The target is a 2'-5' RNA ligase from Sphaerotilaceae.

Target sequence: MTVHALFFCLRPDAATAQRLGAVSDELVHRLGLRTKASRVERLHVTLHHLGWYDDQSEQADVMAEVRQFAETAAAALRHAPVRVDFDQLLSFTRKRKNLPLVLSGGTCLDPVRALRAALGERLQASGLRVDPHFTPHLTLFYDDVAVEPQPFIVPGWTATDLVLMDSLQGLSTHVELARWPLA

Starting minibinder: RPWRRLTPEEAAEAKAKFVEFLEALGDDDDDPDFANGSFMFVFRDEDGNLYHALYDDDDGALYVAYGRR

Predicted structure:
Amino acid sequence: MTVHALFFCLRPDAATAQRLGAVSDELVHRLGLRTKASRVERLHVTLHHLGWYDDQSEQADVMAEVRQFAETAAAALRHAPVRVDFDQLLSFTRKRKNLPLVLSGGTCLDPVRALRAALGERLQASGLRVDPHFTPHLTLFYDDVAVEPQPFIVPGWTATDLVLMDSLQGLSTHVELARWPLA
Amino acid sequence: RPWRRLTPEEAAEAKAKFVEFLEALGDDDDDPDFANGSFMFVFRDEDGNLYHALYDDDDGALYVAYGRR
Repeated sequence: MTVHALFFCLRPDAATAQRLGAVSDELVHRLGLRTKASRVERLHVTLHHLGWYDDQSEQADVMAEVRQFAETAAAALRHAPVRVDFDQLLSFTRKRKNLPLVLSGGTCLDPVRALRAALGERLQASGLRVDPHFTPHLTLFYDDVAVEPQPFIVPGWTATDLVLMDSLQGLSTHVELARWPLA
Repeated sequence: RPWRRLTPEEAAEAKAKFVEFLEALGDDDDDPDFANGSFMFVFRDEDGNLYHALYDDDDGALYVAYGRR
């Protein structure tokens, strides 16, 4: 039995991913951490989480149907590329350990919020419901050390593709299912 | 359809399954939904209709909404 997470996201280009990896390495060193930075190929900003699915039983059929609605929504979306930029560093503290240390931001992420809202409208038109909560962020790595929110300017990238991802829990694996150009 | 909060009676069995499912999820470096404090699931009812269930970690409540029928 494998649990799948289905989600829409924005992925950085290779040069940006390498630069963000270097930011992670510097933070690991500066904070004296023993943890490893997350693999750069897994770096992303999630727009919509579409649910969790056990790949056995009727849940596999539900996931396939949700994917069909999601792909219909993505195909109907018309939206220009968006900047993804960050001006805040913090740990999320909903867990007590292994906390995500993330890049986030205020108004610099408004283009991401606008894209997420537009995609949300397409998802609802296709027949899905959307989570009303949205905190745009990019996870650099996980650690037990909690970092208080602080200003931290990191230029990002121009997102030109919407990506549909399948995360296989327990295998630490992201599978890109499809992508659509933003234009 | 807007999200509807489940009553404690409606939620009892669903919460047990939901908690069991959350305990099966790993701490791997891949869950932005911890940022939102919410988790979404999709189920099929006995008539074959999809409904969404949202667990809100802030109030510990479950919400449901029907999309397409």

All structures and outcomes here come from computational predictions, and none was measured in an experiment.

The first variant put Asp30Glu, Ala35Thr, Asn36Asp and Arg44Leu into the binder, and it badly underperformed the starting design, our reference, in silico. The model could not place it reliably. In the reference, Asp30 and Arg44 formed salt bridges with the target's Arg42 and Glu65, while Ala35 and Asn36 met the target around Phe92 and His133. Leucine cannot make a salt bridge, though any of the mutations could have been responsible.

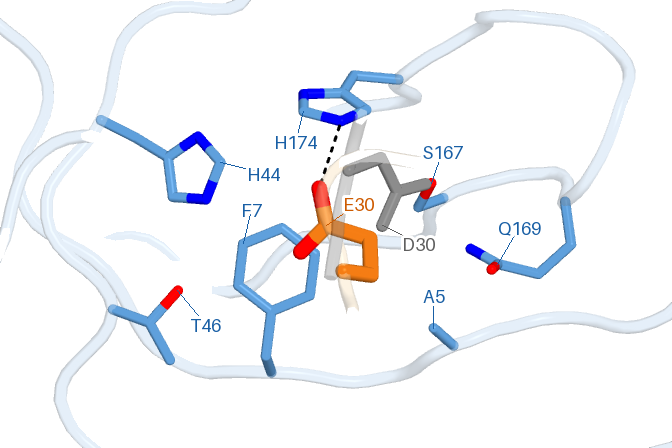
Asp30Glu near the target's His44, Thr46 and His174, with the old side chain gray, the new one orange and target residues blue. Each close-up shows one of several predicted models, with close polar atoms joined by dashes; a bond that most other predictions lack is treated as absent in the text.

With Asp31Asn and Pro32Asn, predicted affinity fell sharply, and no trustworthy complex emerged. Asp31 had hydrogen-bonded through its backbone to the target's Tyr142. Pro32 hardly reached the target, but proline restricts the backbone and may have shaped the short helix it sat in.

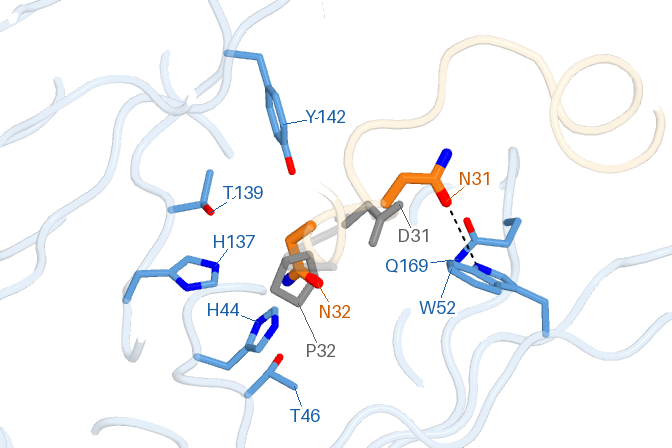
Asp31Asn and Pro32Asn, with the target's His44, Trp52 and Tyr142.

Phe39Arg, Met40Ile, Arg44Gln and Arg68Glu were together predicted to be strongly deleterious, again leaving the placement uncertain. Met40, in the binder's first strand, had rested on the target's Val130 and Asp131. The variant also put a charge on that strand at position 39 and removed the one that paired with the target's Glu65.

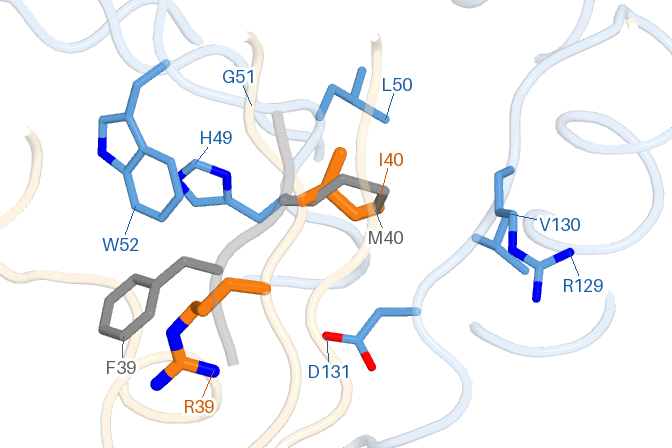
Met40Ile and Phe39Arg beside the target's Trp52, Val130 and Asp131.

Combining Phe21Met, Phe41Leu, Val42Leu and Arg68Tyr made the binder much less likely to bind, by the model, which found no dependable arrangement. Both phenylalanines had leaned on the target's Trp52, and Val42 fitted against the target's Tyr53, Val62 and Val66. The first three replacements stayed hydrophobic, so shape may matter here as well as greasiness.

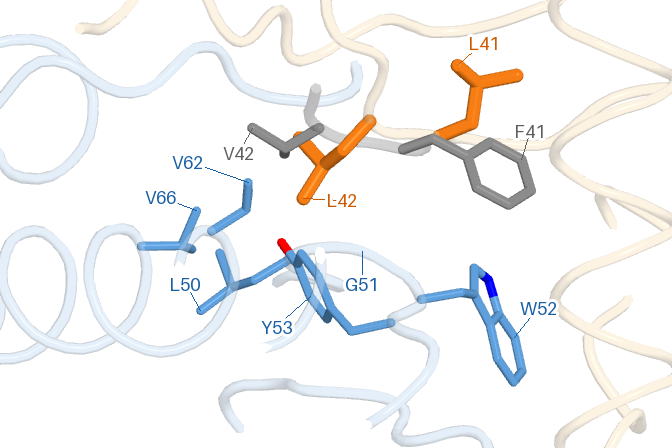
Val42Leu and Phe41Leu laid onto the reference pose, near the target's Trp52, Tyr53 and Val62.

The modelled interaction became far weaker with Asp29Arg, Asp30Gln, Phe34Ile and Arg44Phe. There was no reliable structure to inspect, but both aspartates had paired with the target's Arg42, and an arginine at 29 could repel it. The binder's Arg44 again gave up its charge.

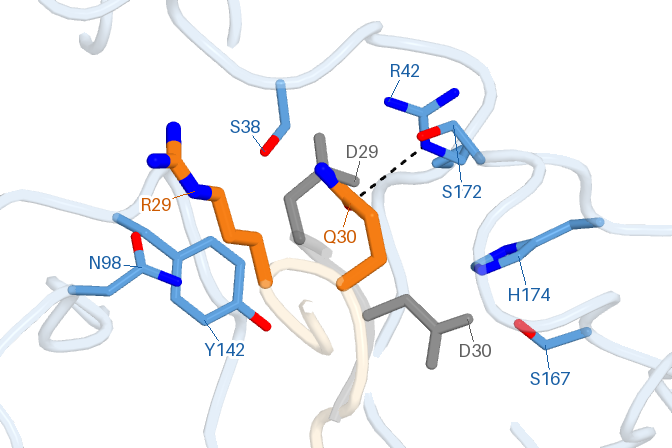
Asp30Gln and Asp29Arg near the target's Arg42, Tyr142 and His174.

Asp31Asn paired with Asp33Lys increased predicted affinity. Asn31 traded the backbone hydrogen bond to the target's Tyr142 for packing against the target's Trp52, which the binder's Pro32 now reached too. Lys33 let go of the target's His49 and only grazed its Arg94. Thinning out this very acidic stretch may have let it settle against the tryptophan. Both mutations were carried into the new reference.

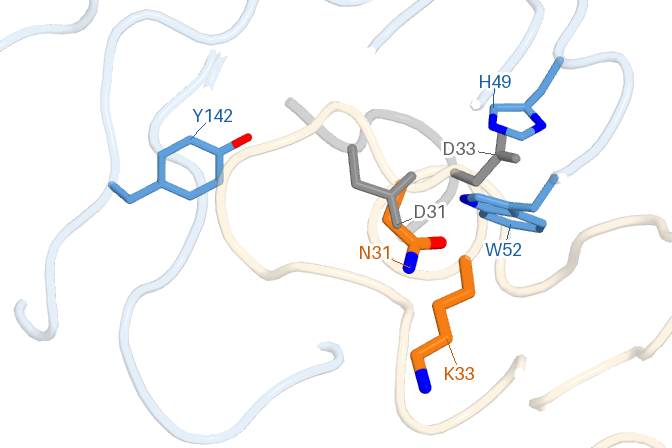
Asp31Asn and Asp33Lys, with the target's His49, Trp52 and Tyr142.

Next came Trp3Tyr, Val19Pro, Leu25Ile and His52Phe, a set predicted to be beneficial. The binder's Phe52 lost histidine's hydrogen bond to the backbone of the target's Arg129 but still packed on that residue and Leu128, a plausible setting for a nonpolar ring. Tyr3 exchanged packing on Arg129 for a hydrogen bond to the target's Val130 backbone. Ile25 stayed on the target's Trp52, and position 19 had no lasting contact before or after.

Elsewhere, the binder's Asp28 gained hydrogen bonds to the target's Trp52 and Gln169, and Asp30 to its Tyr142. No single mutation could be credited, and all four joined the reference.

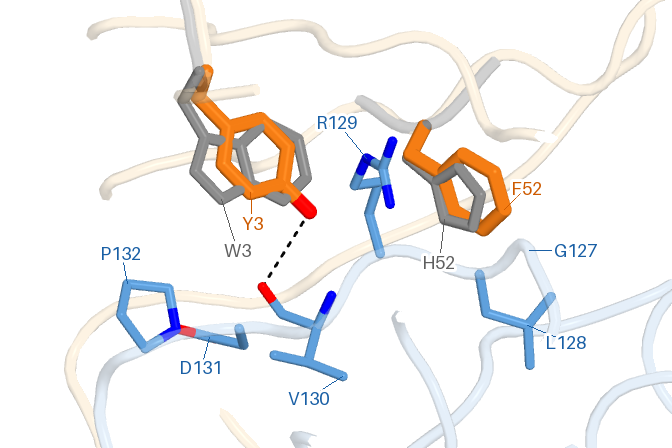
His52Phe and Trp3Tyr along the target's Leu128, Arg129 and Val130.

Ala35Pro with Arg68Ala caused a large drop in predicted affinity. Pro35 still touched the target's Phe92 and added its His137, but lost alanine's backbone hydrogen bond to the target's Thr135, perhaps because proline has no amide hydrogen. Ala68 kept the backbone bond to the target's Gly127 without arginine's packing.

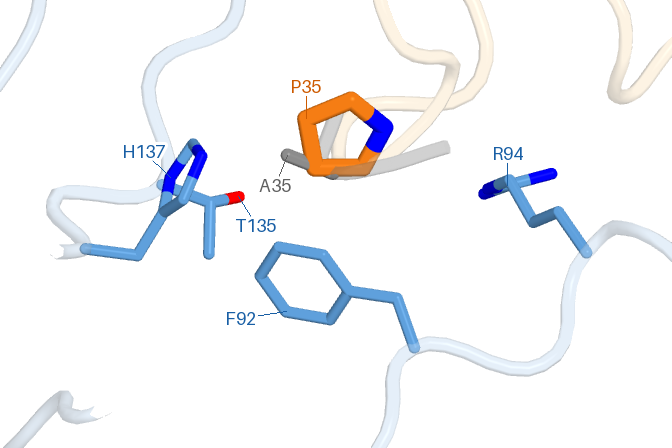
Ala35Pro among the target's Phe92, Thr135 and His137.

The variant carrying Asp30Glu and Pro32Asn fell far behind the reference in silico. The longer Glu30 left the target's Arg42 and Tyr142 for its Phe7, His49, Ser167 and His174, while Asn32 held on to His49 but lost Trp52. Keeping the negative charge had not preserved the salt bridge.

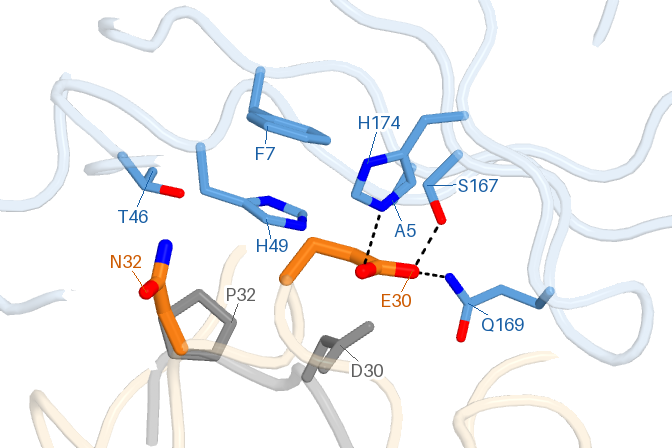
Asp30Glu and Pro32Asn near the target's Phe7, His49 and His174.

Pro32Asn alongside Asn36Asp also made binding much less likely, by the model. Asn32 made no stable contact. Asp36 still lay on the target's His133 but lost the hydrogen bonds to His133 and Thr135. A likely reason is that asparagine's amide can donate to backbone carbonyls, whereas a carboxylate cannot.

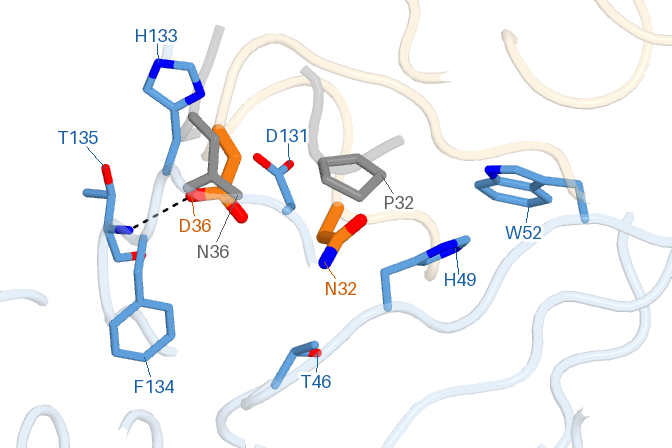
Asn36Asp and Pro32Asn, with the target's Trp52, His133 and Thr135.

Tyr3Phe and Asn36Pro, combined with the reversions Asn31Asp and Lys33Asp, weakened the modelled interaction greatly. Phe3, lacking a hydroxyl, lost its bond to the target's Val130, and Pro36 offered only packing, on the target's Arg94 and Thr135. Asp31 slipped off the target's Trp52. Asp33 gained hydrogen bonds to the target's His137, Thr139 and Tyr142, but these apparently did not compensate.

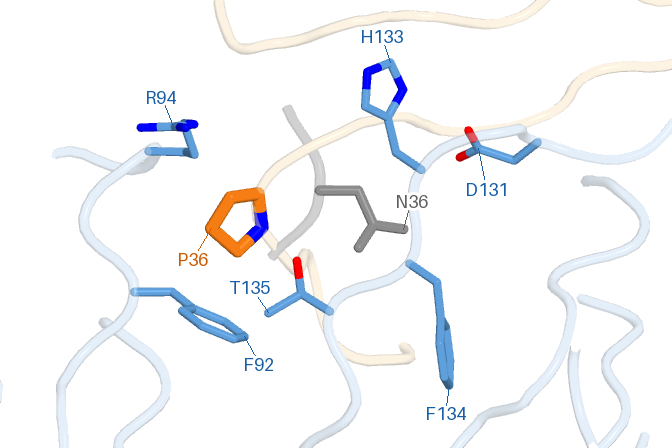
Asn36Pro beside the target's Arg94, His133 and Thr135.

Glu20Asp with Pro32Asn was predicted to be deleterious. Position 20 had no persistent target contact in either form, while Asn32 left the target's His49 and Trp52 to hydrogen-bond with its Asp131. Every variant containing Pro32Asn had underperformed, which suggested that the proline mattered, although it was never changed alone.

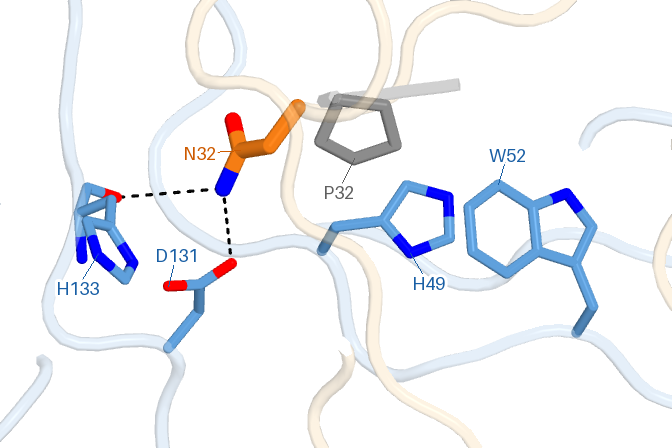
Pro32Asn, with the target's His49, Trp52 and Asp131.

Predicted affinity decreased steeply with Asp28Leu and Arg68Leu. Leu28 could not reproduce aspartate's hydrogen bonds to the target's Trp52 and Gln169, and only brushed its Lys95. The binder's Asp30 and Pro32 lost contacts too, hinting that the loop had shifted. Leu68, like alanine earlier, kept just the backbone bond to the target's Gly127.

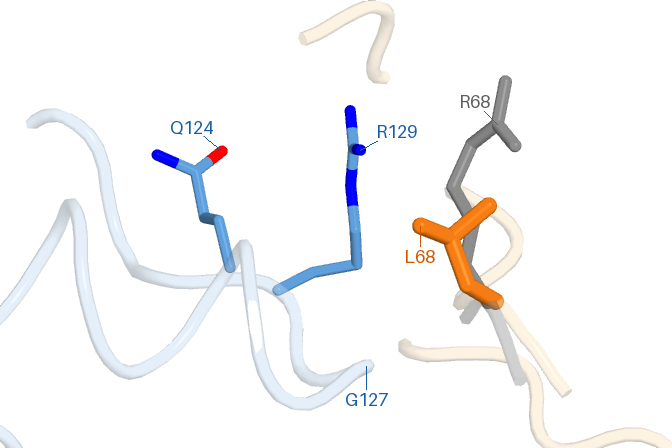
Arg68Leu near the target's Gln124, Gly127 and Arg129.

Ile25Thr, Ala35Val, Val42Leu and Asp58Glu produced a variant that was far less likely to bind, by the model, and could not be positioned with confidence. The mutations made a contact with the target's Trp52 more polar, added bulk against its Phe92 and Tyr53, and lengthened the partner of its Arg94. Their separate effects remained unknown.

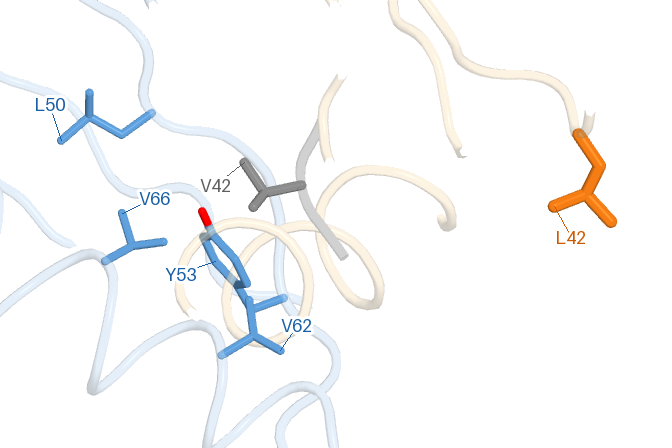
Val42Leu laid onto the reference pose, among the target's Tyr53, Val62 and Val66.

Arg1Met, Asn31Asp, Lys33Asp and Tyr66Pro together underperformed in silico. Position 1 had been marginal, and Pro66 retained the backbone bond to the target's Arg129. The restored aspartates returned to the target's Tyr142 and His49, but the binder's Asp28 lost the target's Trp52, and Asp29 its salt bridge to Lys95. This fitted the earlier preference for a less acidic stretch without isolating it.

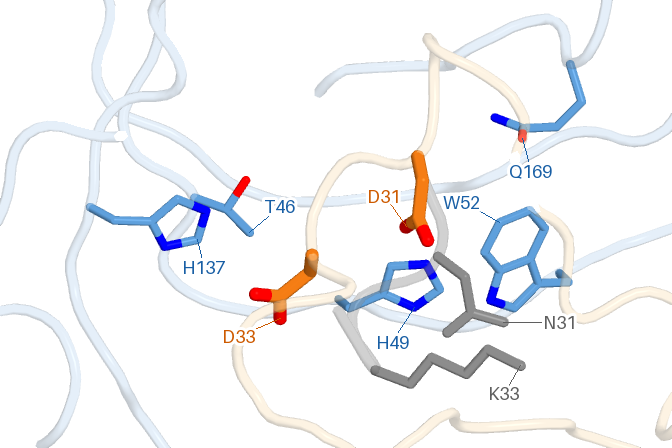
Asn31Asp and Lys33Asp, with the old binder laid onto the new pose near the target's His49 and Trp52.

Phe34Trp and Asp58Tyr left the modelled interaction much weaker. Trp34 kept the target's Lys95 but no longer packed on its Arg94, and Tyr58 swapped a salt bridge with that arginine for packing on the target's His133. Releasing Arg94 on both sides may have been costly, and the binder's Asp28 and Asp30 lost their hydrogen bonds as well.

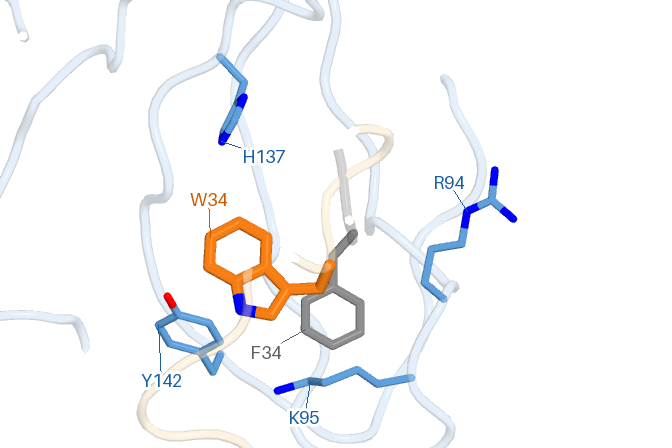
Phe34Trp beside the target's Arg94 and Lys95.

The best design overall therefore carried Trp3Tyr, Val19Pro, Leu25Ile, Asp31Asn, Asp33Lys and His52Phe. It far outperformed the starting design in silico, with a confidently predicted interface.

Final sequence: RPYRRLTPEEAAEAKAKFPEFLEAIGDDDDNPKFANGSFMFVFRDEDGNLYFALYDDDDGALYVAYGRR

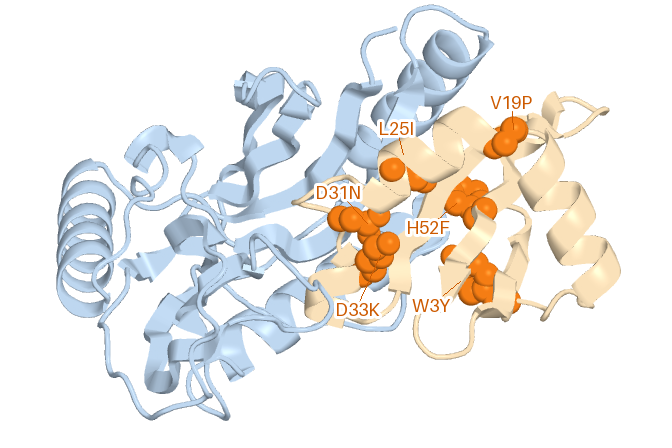
The whole final complex, with the target pale blue, the binder pale orange and side chains that differ from the start as orange spheres.

The predictions favor a binder that surrounds the target's Trp52, using Phe21, Ile25, Asn31, Pro32 and Phe39 for packing and Asp28 for hydrogen bonding. That bond vanished in every later variant with a usable structure. They also favor aspartates at binder positions 29, 30 and 58, facing the target's Lys95, Arg42 and Arg94, and an arginine at 44 facing its Glu65.

Along the target's loop from Gly127 to Thr135, the preferred binder had a small residue at 35, an amide at 36, aromatics at 3 and 52, and arginine at 68. Hydrophobic Met40 and a compact Val42 supported the contact from its first strand. The predictions argue against replacing Pro32 or Asn36, enlarging Val42, lengthening Asp30, stripping the salt-bridging charges or restoring aspartates at 31 and 33. Since mutations always came in groups, these remain inferences about individual positions.